The target is an IrrE N-terminal-like domain-containing protein from Secundilactobacillus, and the sequence used here may be just one of its domains. Its site consists of short strands, nearby loops and a little helix. The binder is a nanobody, numbered sequentially along its chain rather than by an antibody scheme.

Target sequence: MNDYLEAMLNFAFDHNISCQLTNVLSIHTPSGAYPQERRLVINTSWYKPNQLPFIAAHEISHILHEDDGILYFHTDSTRSIEGSADRAAVALLVDEYHKRNDEIPNYVNFMRDFEIPASLEDVVKKELRNQYM

Starting nanobody: QVKLEESGGGLVQAGRSLRLSCAASEHLFSRLIQGWFRQAPGKERESVAVIIVGLVMTSYADSVKGRFTISRDNAKKTLYLQMNSLKPEDTAVYYCAADAGTYTTDISWGQGTQVTVSS

All structures and effects on binding described here are computed, not measured. Each variant is built on the reference, the best design so far, and compared with it. The first reference is the starting nanobody, which the model cannot place reliably on the target.

## Variant 1: L32R+T104W+T105R

These replacements put large side chains at the binder's Leu32 in CDR1 and Thr104 and Thr105 in CDR3, none of which has assignable contacts yet. The variant is predicted to engage the target less strongly than the reference does. Its pose is also uncertain, so there is no structural explanation to offer, and it is dropped.

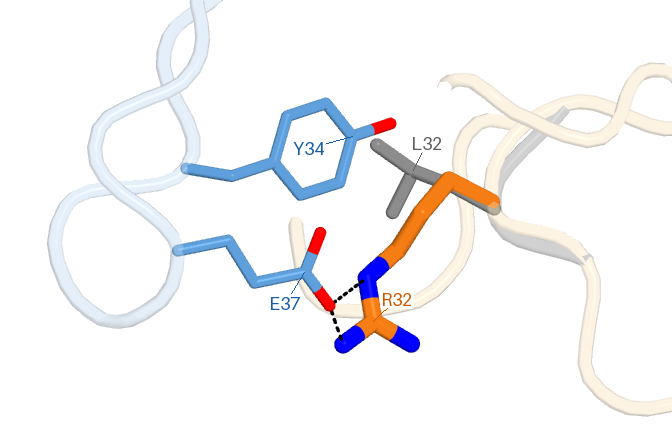
L32R near target Tyr34 and Glu37, with the old binder laid onto the new pose; in all close-ups the old side chain is gray, the new one orange and the target's residues blue. Throughout, dashed lines are the polar contacts of just the one model drawn; some don't hold up in repeat predictions, and the text doesn't count them.

## Variant 2: L32N+I107L

Binder Leu32 becomes a polar amide and Ile107 in CDR3 becomes its isomer, again with no known prior contacts. Relative to the reference, the pair makes the predicted interaction much stronger. A defined pose emerges, with Asn32 resting against target Gln20 and hydrogen-bonding to it, while Leu107 grazes target Val24. The pairing of amides may help fix the orientation, although the two replacements cannot be credited separately. This variant becomes the reference.

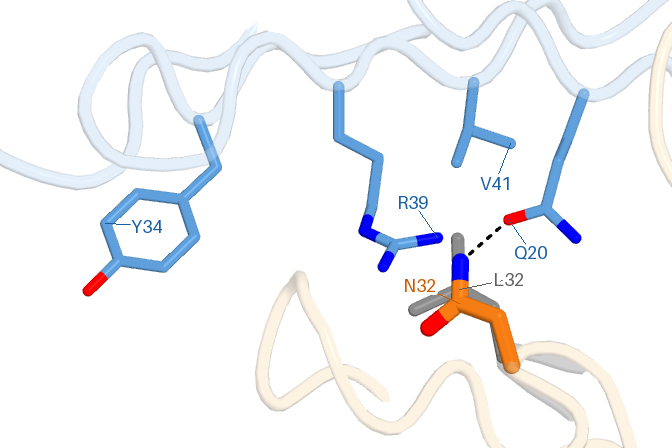
L32N with target Gln20, Tyr34, Arg39 and Val41.

## Variant 3: D99Q

The binder's Asp99, in CDR3, hydrogen-bonds to target Gln20. The modelled interaction suffers greatly when glutamine takes its place. The pose is no longer dependable, which suggests that the short, charged carboxylate supports it in a way a longer, neutral amide cannot. Asp99 stays.

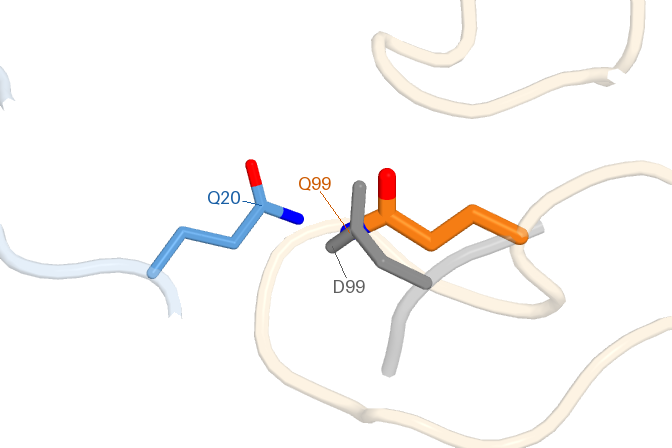
D99Q with target Gln20.

## Variant 4: L55I+Y103H+T105S

Binder Leu55, in CDR2, lies against target Gly32, Ala33, Val41 and Ile70, and its backbone hydrogen-bonds to Tyr72. Binder Tyr103 contacts target Leu9, Phe13 and Cys19, with hydrogen bonds to the nearby backbone, while binder Thr105 rests on target Leu21, Thr22 and Asn23. In the predictions, this combination seems to disfavor complex formation.

Ile55 keeps the backbone bond but loses Ala33 and Ile70, His103 finds no lasting partner, and Ser105 only brushes Asn23. Binder Ile33 and Ser59 gain contacts, but the thinner packing at the replaced positions probably outweighs them. The reference is unchanged.

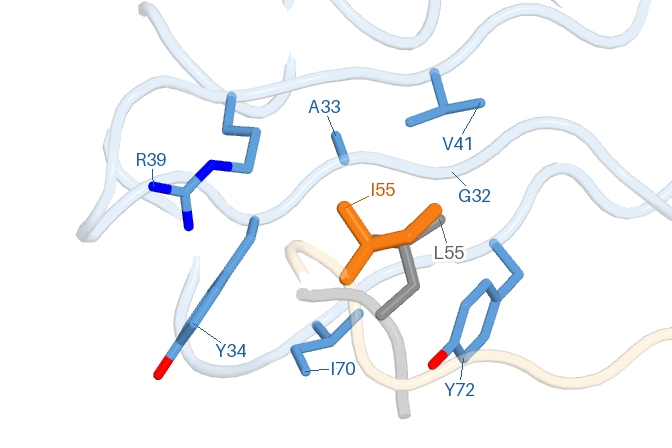
L55I with target Gly32, Ala33, Val41, Ile70 and Tyr72.

## Variant 5: M57L+T104P+T105N

Binder Met57, in CDR2, sits against target Thr29 and Tyr72. Binder Thr104 lightly touches target Leu21, and Thr105 lies along Leu21 to Asn23. The three replacements leave the binder's predicted hold tighter.

Leu57 keeps methionine's partners, and Pro104 makes no persistent contact. Asn105 lies against Thr22 and Asn23 and hydrogen-bonds to the latter's backbone. Elsewhere, the backbone of binder Val56 gains a bond to target Tyr72, while some packing shifts between residues. The added hydrogen bonds may explain the gain, but no single replacement is isolated. All three are carried forward.

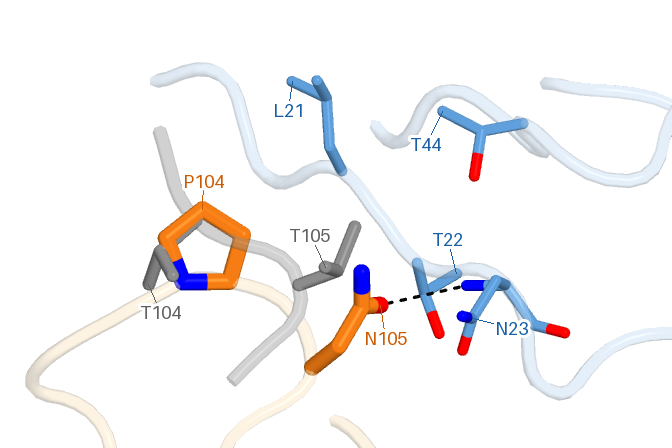
T104P and T105N with target Leu21, Thr22, Asn23 and Thr44.

## Variant 6: L55Y

Here an aromatic ring replaces binder Leu55, amid target Gly32, Ala33, Val41 and Ile70. The variant is predicted to engage the target far less strongly than the reference does.

Tyr55 actually adds contacts, reaching Tyr34 and Tyr72 and hydrogen-bonding to the backbones of Gly32 and Val41. However, its binder neighbor Val56 loses both its packing against Ile70 and its bond to Tyr72. The ring probably fits only by displacing the loop, so a residue can gain contacts at the interface's expense. Leu55 stays.

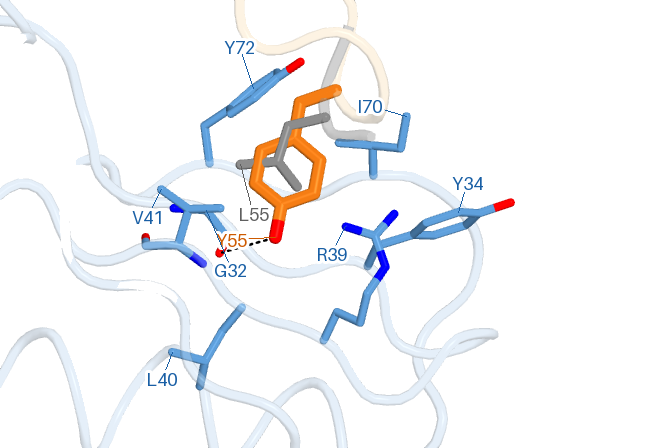
L55Y with target Gly32, Tyr34, Val41, Ile70 and Tyr72.

## Variant 7: G54I

Binder Gly54, in CDR2, makes only glancing contact with target Tyr34 and Ile70. Relative to the reference, G54I makes the computed interaction stronger. Ile54 settles against target Tyr34, Glu37 and Arg39. It likely fills space that glycine leaves empty, covering the aromatic ring and the hydrocarbon portions of the charged side chains. This variant is the new reference.

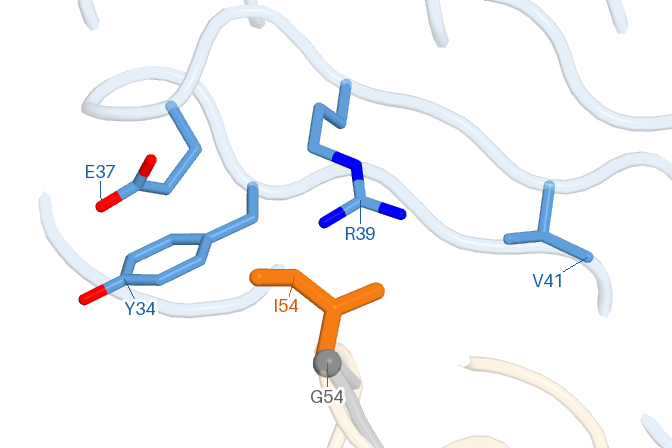
G54I with target Tyr34, Glu37, Arg39 and Val41.

## Variant 8: I33T+L55A

Binder Ile33, in CDR1, rests on target Gln20 and Thr22, while Leu55 occupies the patch around target Val41. The predicted interaction suffers badly with both made smaller. The model can no longer settle on a pose. Lost hydrophobic bulk is a plausible cause, though either position could be responsible, and neither replacement is kept.

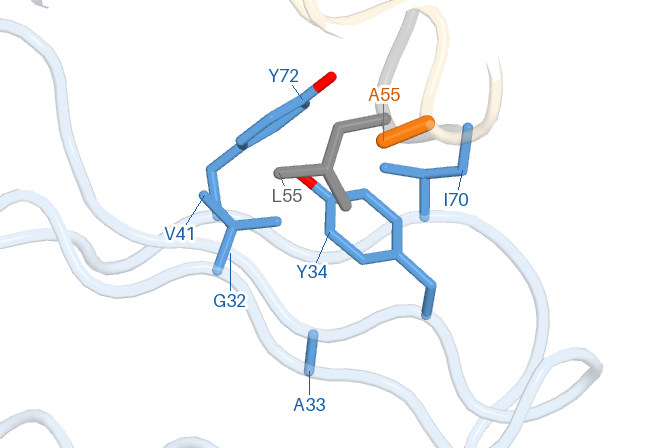
L55A with target Gly32, Ala33, Tyr34, Val41, Ile70 and Tyr72.

## Variant 9: I33V+S59G

Binder Ile33, against target Gln20 and Thr22, is shortened by one carbon. Binder Ser59 in CDR2, which contacts target Leu25 and hydrogen-bonds to Thr29 and the Ser26 backbone, loses its side chain. The pair seems to strongly disfavor complex formation in the model.

Val33 merely skims Gln20, Thr22 and Val24. Gly59 has no hydroxyl to offer and retains only a faint touch on Thr29. Both losses may contribute, and the reference stands.

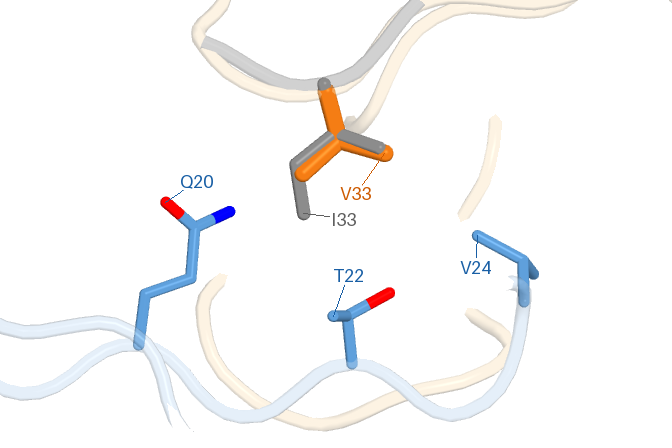
I33V with target Gln20, Thr22 and Val24.

## Variant 10: I33V+I54P

The same shortening of binder Ile33, beside target Gln20 and Thr22, now comes with proline in place of Ile54, which covers target Tyr34, Glu37 and Arg39. These replacements leave the predicted hold much looser. No reliable pose remains. Proline may distort CDR2 as well as reduce its reach, but its effect cannot be separated from that of Val33. The variant is discarded.

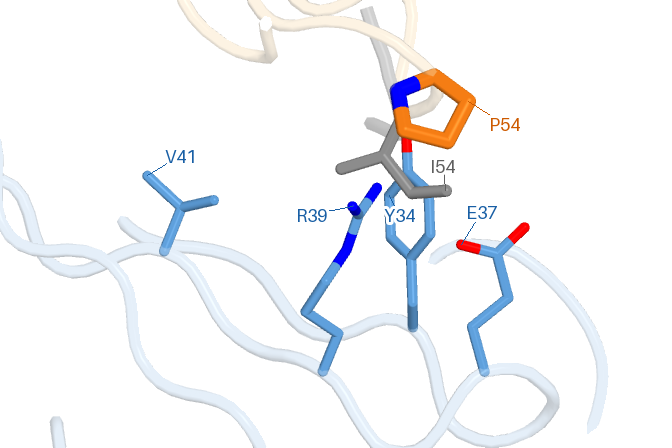
I54P with target Tyr34, Glu37, Arg39 and Val41.

## Variant 11: I33N+D99Y

Binder Ile33 packs against target Gln20 and Thr22, and Asp99, in the current reference, only just reaches Gln20. The variant is expected to engage the target far less strongly than the reference does.

Asn33 hydrogen-bonds to Gln20 but gives up isoleucine's packing, and Tyr99 just brushes Val24. Binder Asn105 also loses its grip on target Asn23, and binder Val56 leaves target Ile70. The new bond apparently cannot offset this wider loosening, so both replacements are dropped.

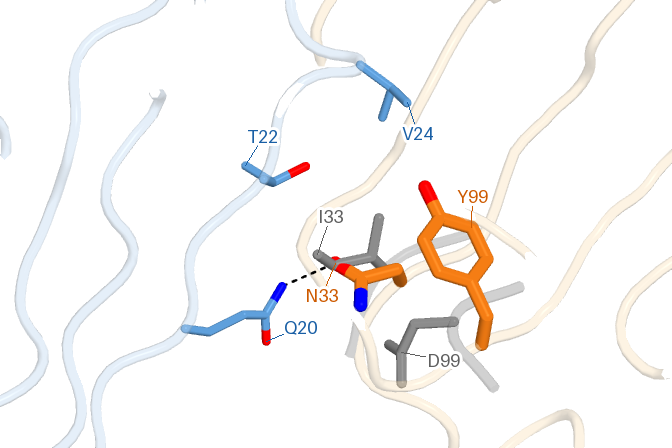
I33N and D99Y with target Gln20, Thr22 and Val24.

## Variant 12: Y103R

Binder Tyr103, which lay against the target in an earlier reference, has no lasting contact in this one. Y103R makes the predicted interaction neither appreciably stronger nor weaker. Arg103 also finds no partner, which probably explains why such a different side chain is tolerated. The reference keeps Tyr103.

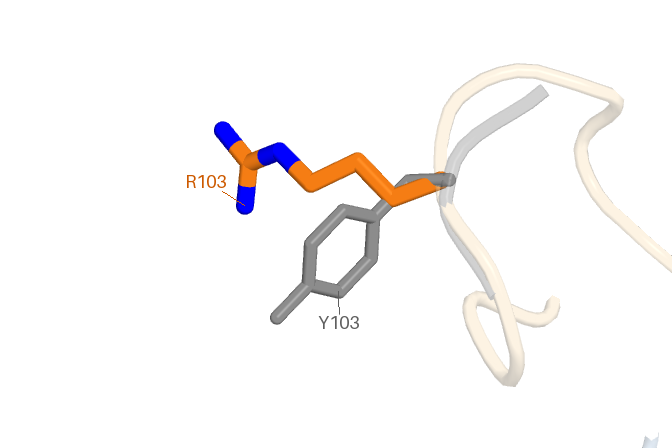
Y103R, with no target residue close enough to be drawn.

## Variant 13: I33N+I54Y

This variant alters binder Ile33, against target Gln20 and Thr22, and Ile54, against target Tyr34, Glu37 and Arg39. The computed interaction suffers severely. With the pose uncertain, new contacts cannot be read. Polarity at binder position 33, excess bulk at 54, or both may be responsible. Both isoleucines stay.

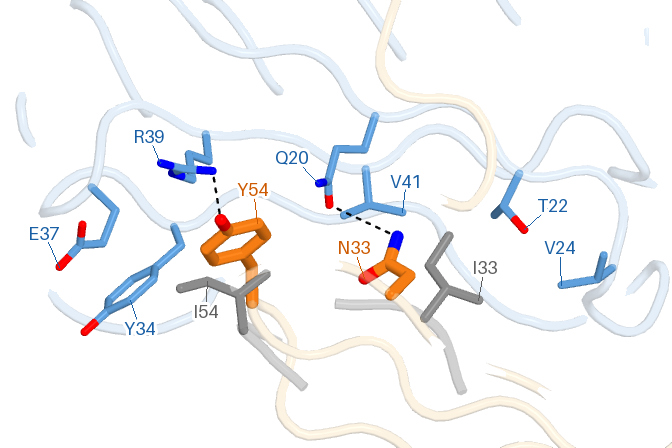
I33N and I54Y with target Gln20, Thr22, Val24, Tyr34, Glu37, Arg39 and Val41.

## Variant 14: V50F+L57W

In the binder's CDR2, Val50 meets target Val24 and Leu25, and Leu57 meets target Thr29 and Tyr72. Making both aromatic seems to strongly disfavor the predicted complex.

Phe50 retains only Val24, and Trp57 trades Tyr72 for Pro30. Binder Val56 loses its bond to target Tyr72, although binder Asp99 regains one to target Gln20. The rings are probably too large, singly or together, for CDR2 to sit closely. Neither is kept.

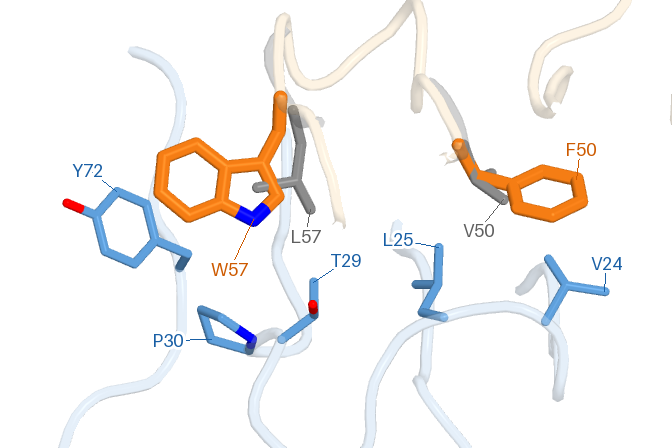
V50F and L57W with target Val24, Leu25, Thr29, Pro30 and Tyr72.

## Variant 15: L107V

Binder Leu107 makes only light contact with target Val24. L107V leaves the modelled hold looser than in the reference.

Val107 has no consistent contact. Binder residues 99 to 101 form new hydrogen bonds along target Gln20 to Thr22, but the bonds from binder Val56 to target Tyr72 and from binder Asn105 to target Asn23 disappear. Leucine may therefore matter more for positioning CDR3 than for its own contact. Leu107 stays.

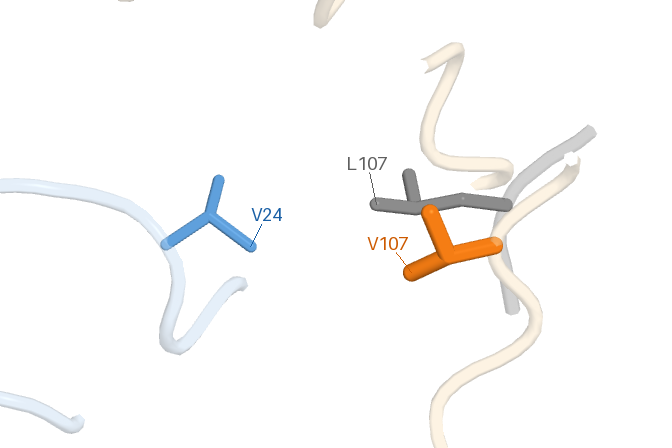
L107V with target Val24.

## The resulting design

The best design overall is variant 7, carrying L32N+G54I+M57L+T104P+T105N+I107L. It is predicted to bind far more strongly than the starting nanobody, with a confidently modelled interface.

Final sequence: QVKLEESGGGLVQAGRSLRLSCAASEHLFSRNIQGWFRQAPGKERESVAVIIVILVLTSYADSVKGRFTISRDNAKKTLYLQMNSLKPEDTAVYYCAADAGTYPNDLSWGQGTQVTVSS

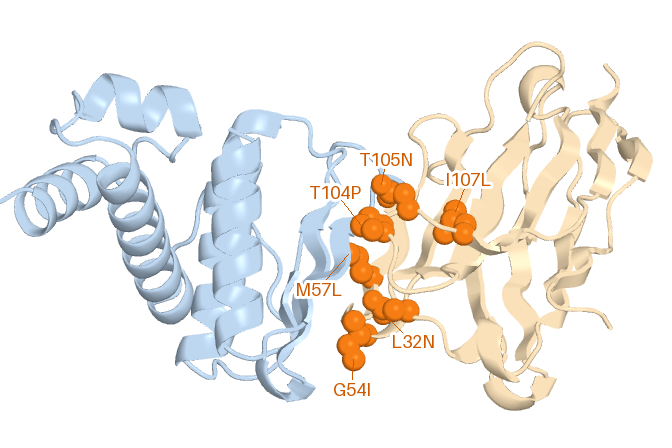
The final complex, with the target pale blue, the binder pale orange and the side chains that differ from the start shown as orange spheres.

## What this target wants

The predictions favor a CDR2 rich in medium-sized aliphatic side chains. Binder Ile54 covers target Tyr34, Glu37 and Arg39, and Leu55 fits among target Gly32, Ala33, Val41 and Ile70. Binder Val56 and Leu57 continue this surface, with the backbones of residues 55 and 56 bonded to target Tyr72. Binder Val50, Ile52 and framework Phe37 together cover target Val24, Leu25 and Val41.

Small polar side chains supply further hydrogen bonds: binder Asn32 to target Gln20, framework Ser47 to the Val24 backbone, Ser59 to Thr29 and the Ser26 backbone, and Asn105 to the Asn23 backbone. Binder Asp99 and Leu107 appear worth keeping despite their light contacts, whereas position 103 tolerates arginine.

The predictions argue against aromatic bulk in CDR2, most directly at position 55, and against removing the Ser59 hydroxyl. They also favor keeping Ile33 against target Gln20 and Thr22, since every variant with a smaller or more polar residue there fares much worse. Positions 33 and 59 are only ever changed alongside others, so that advice is less certain.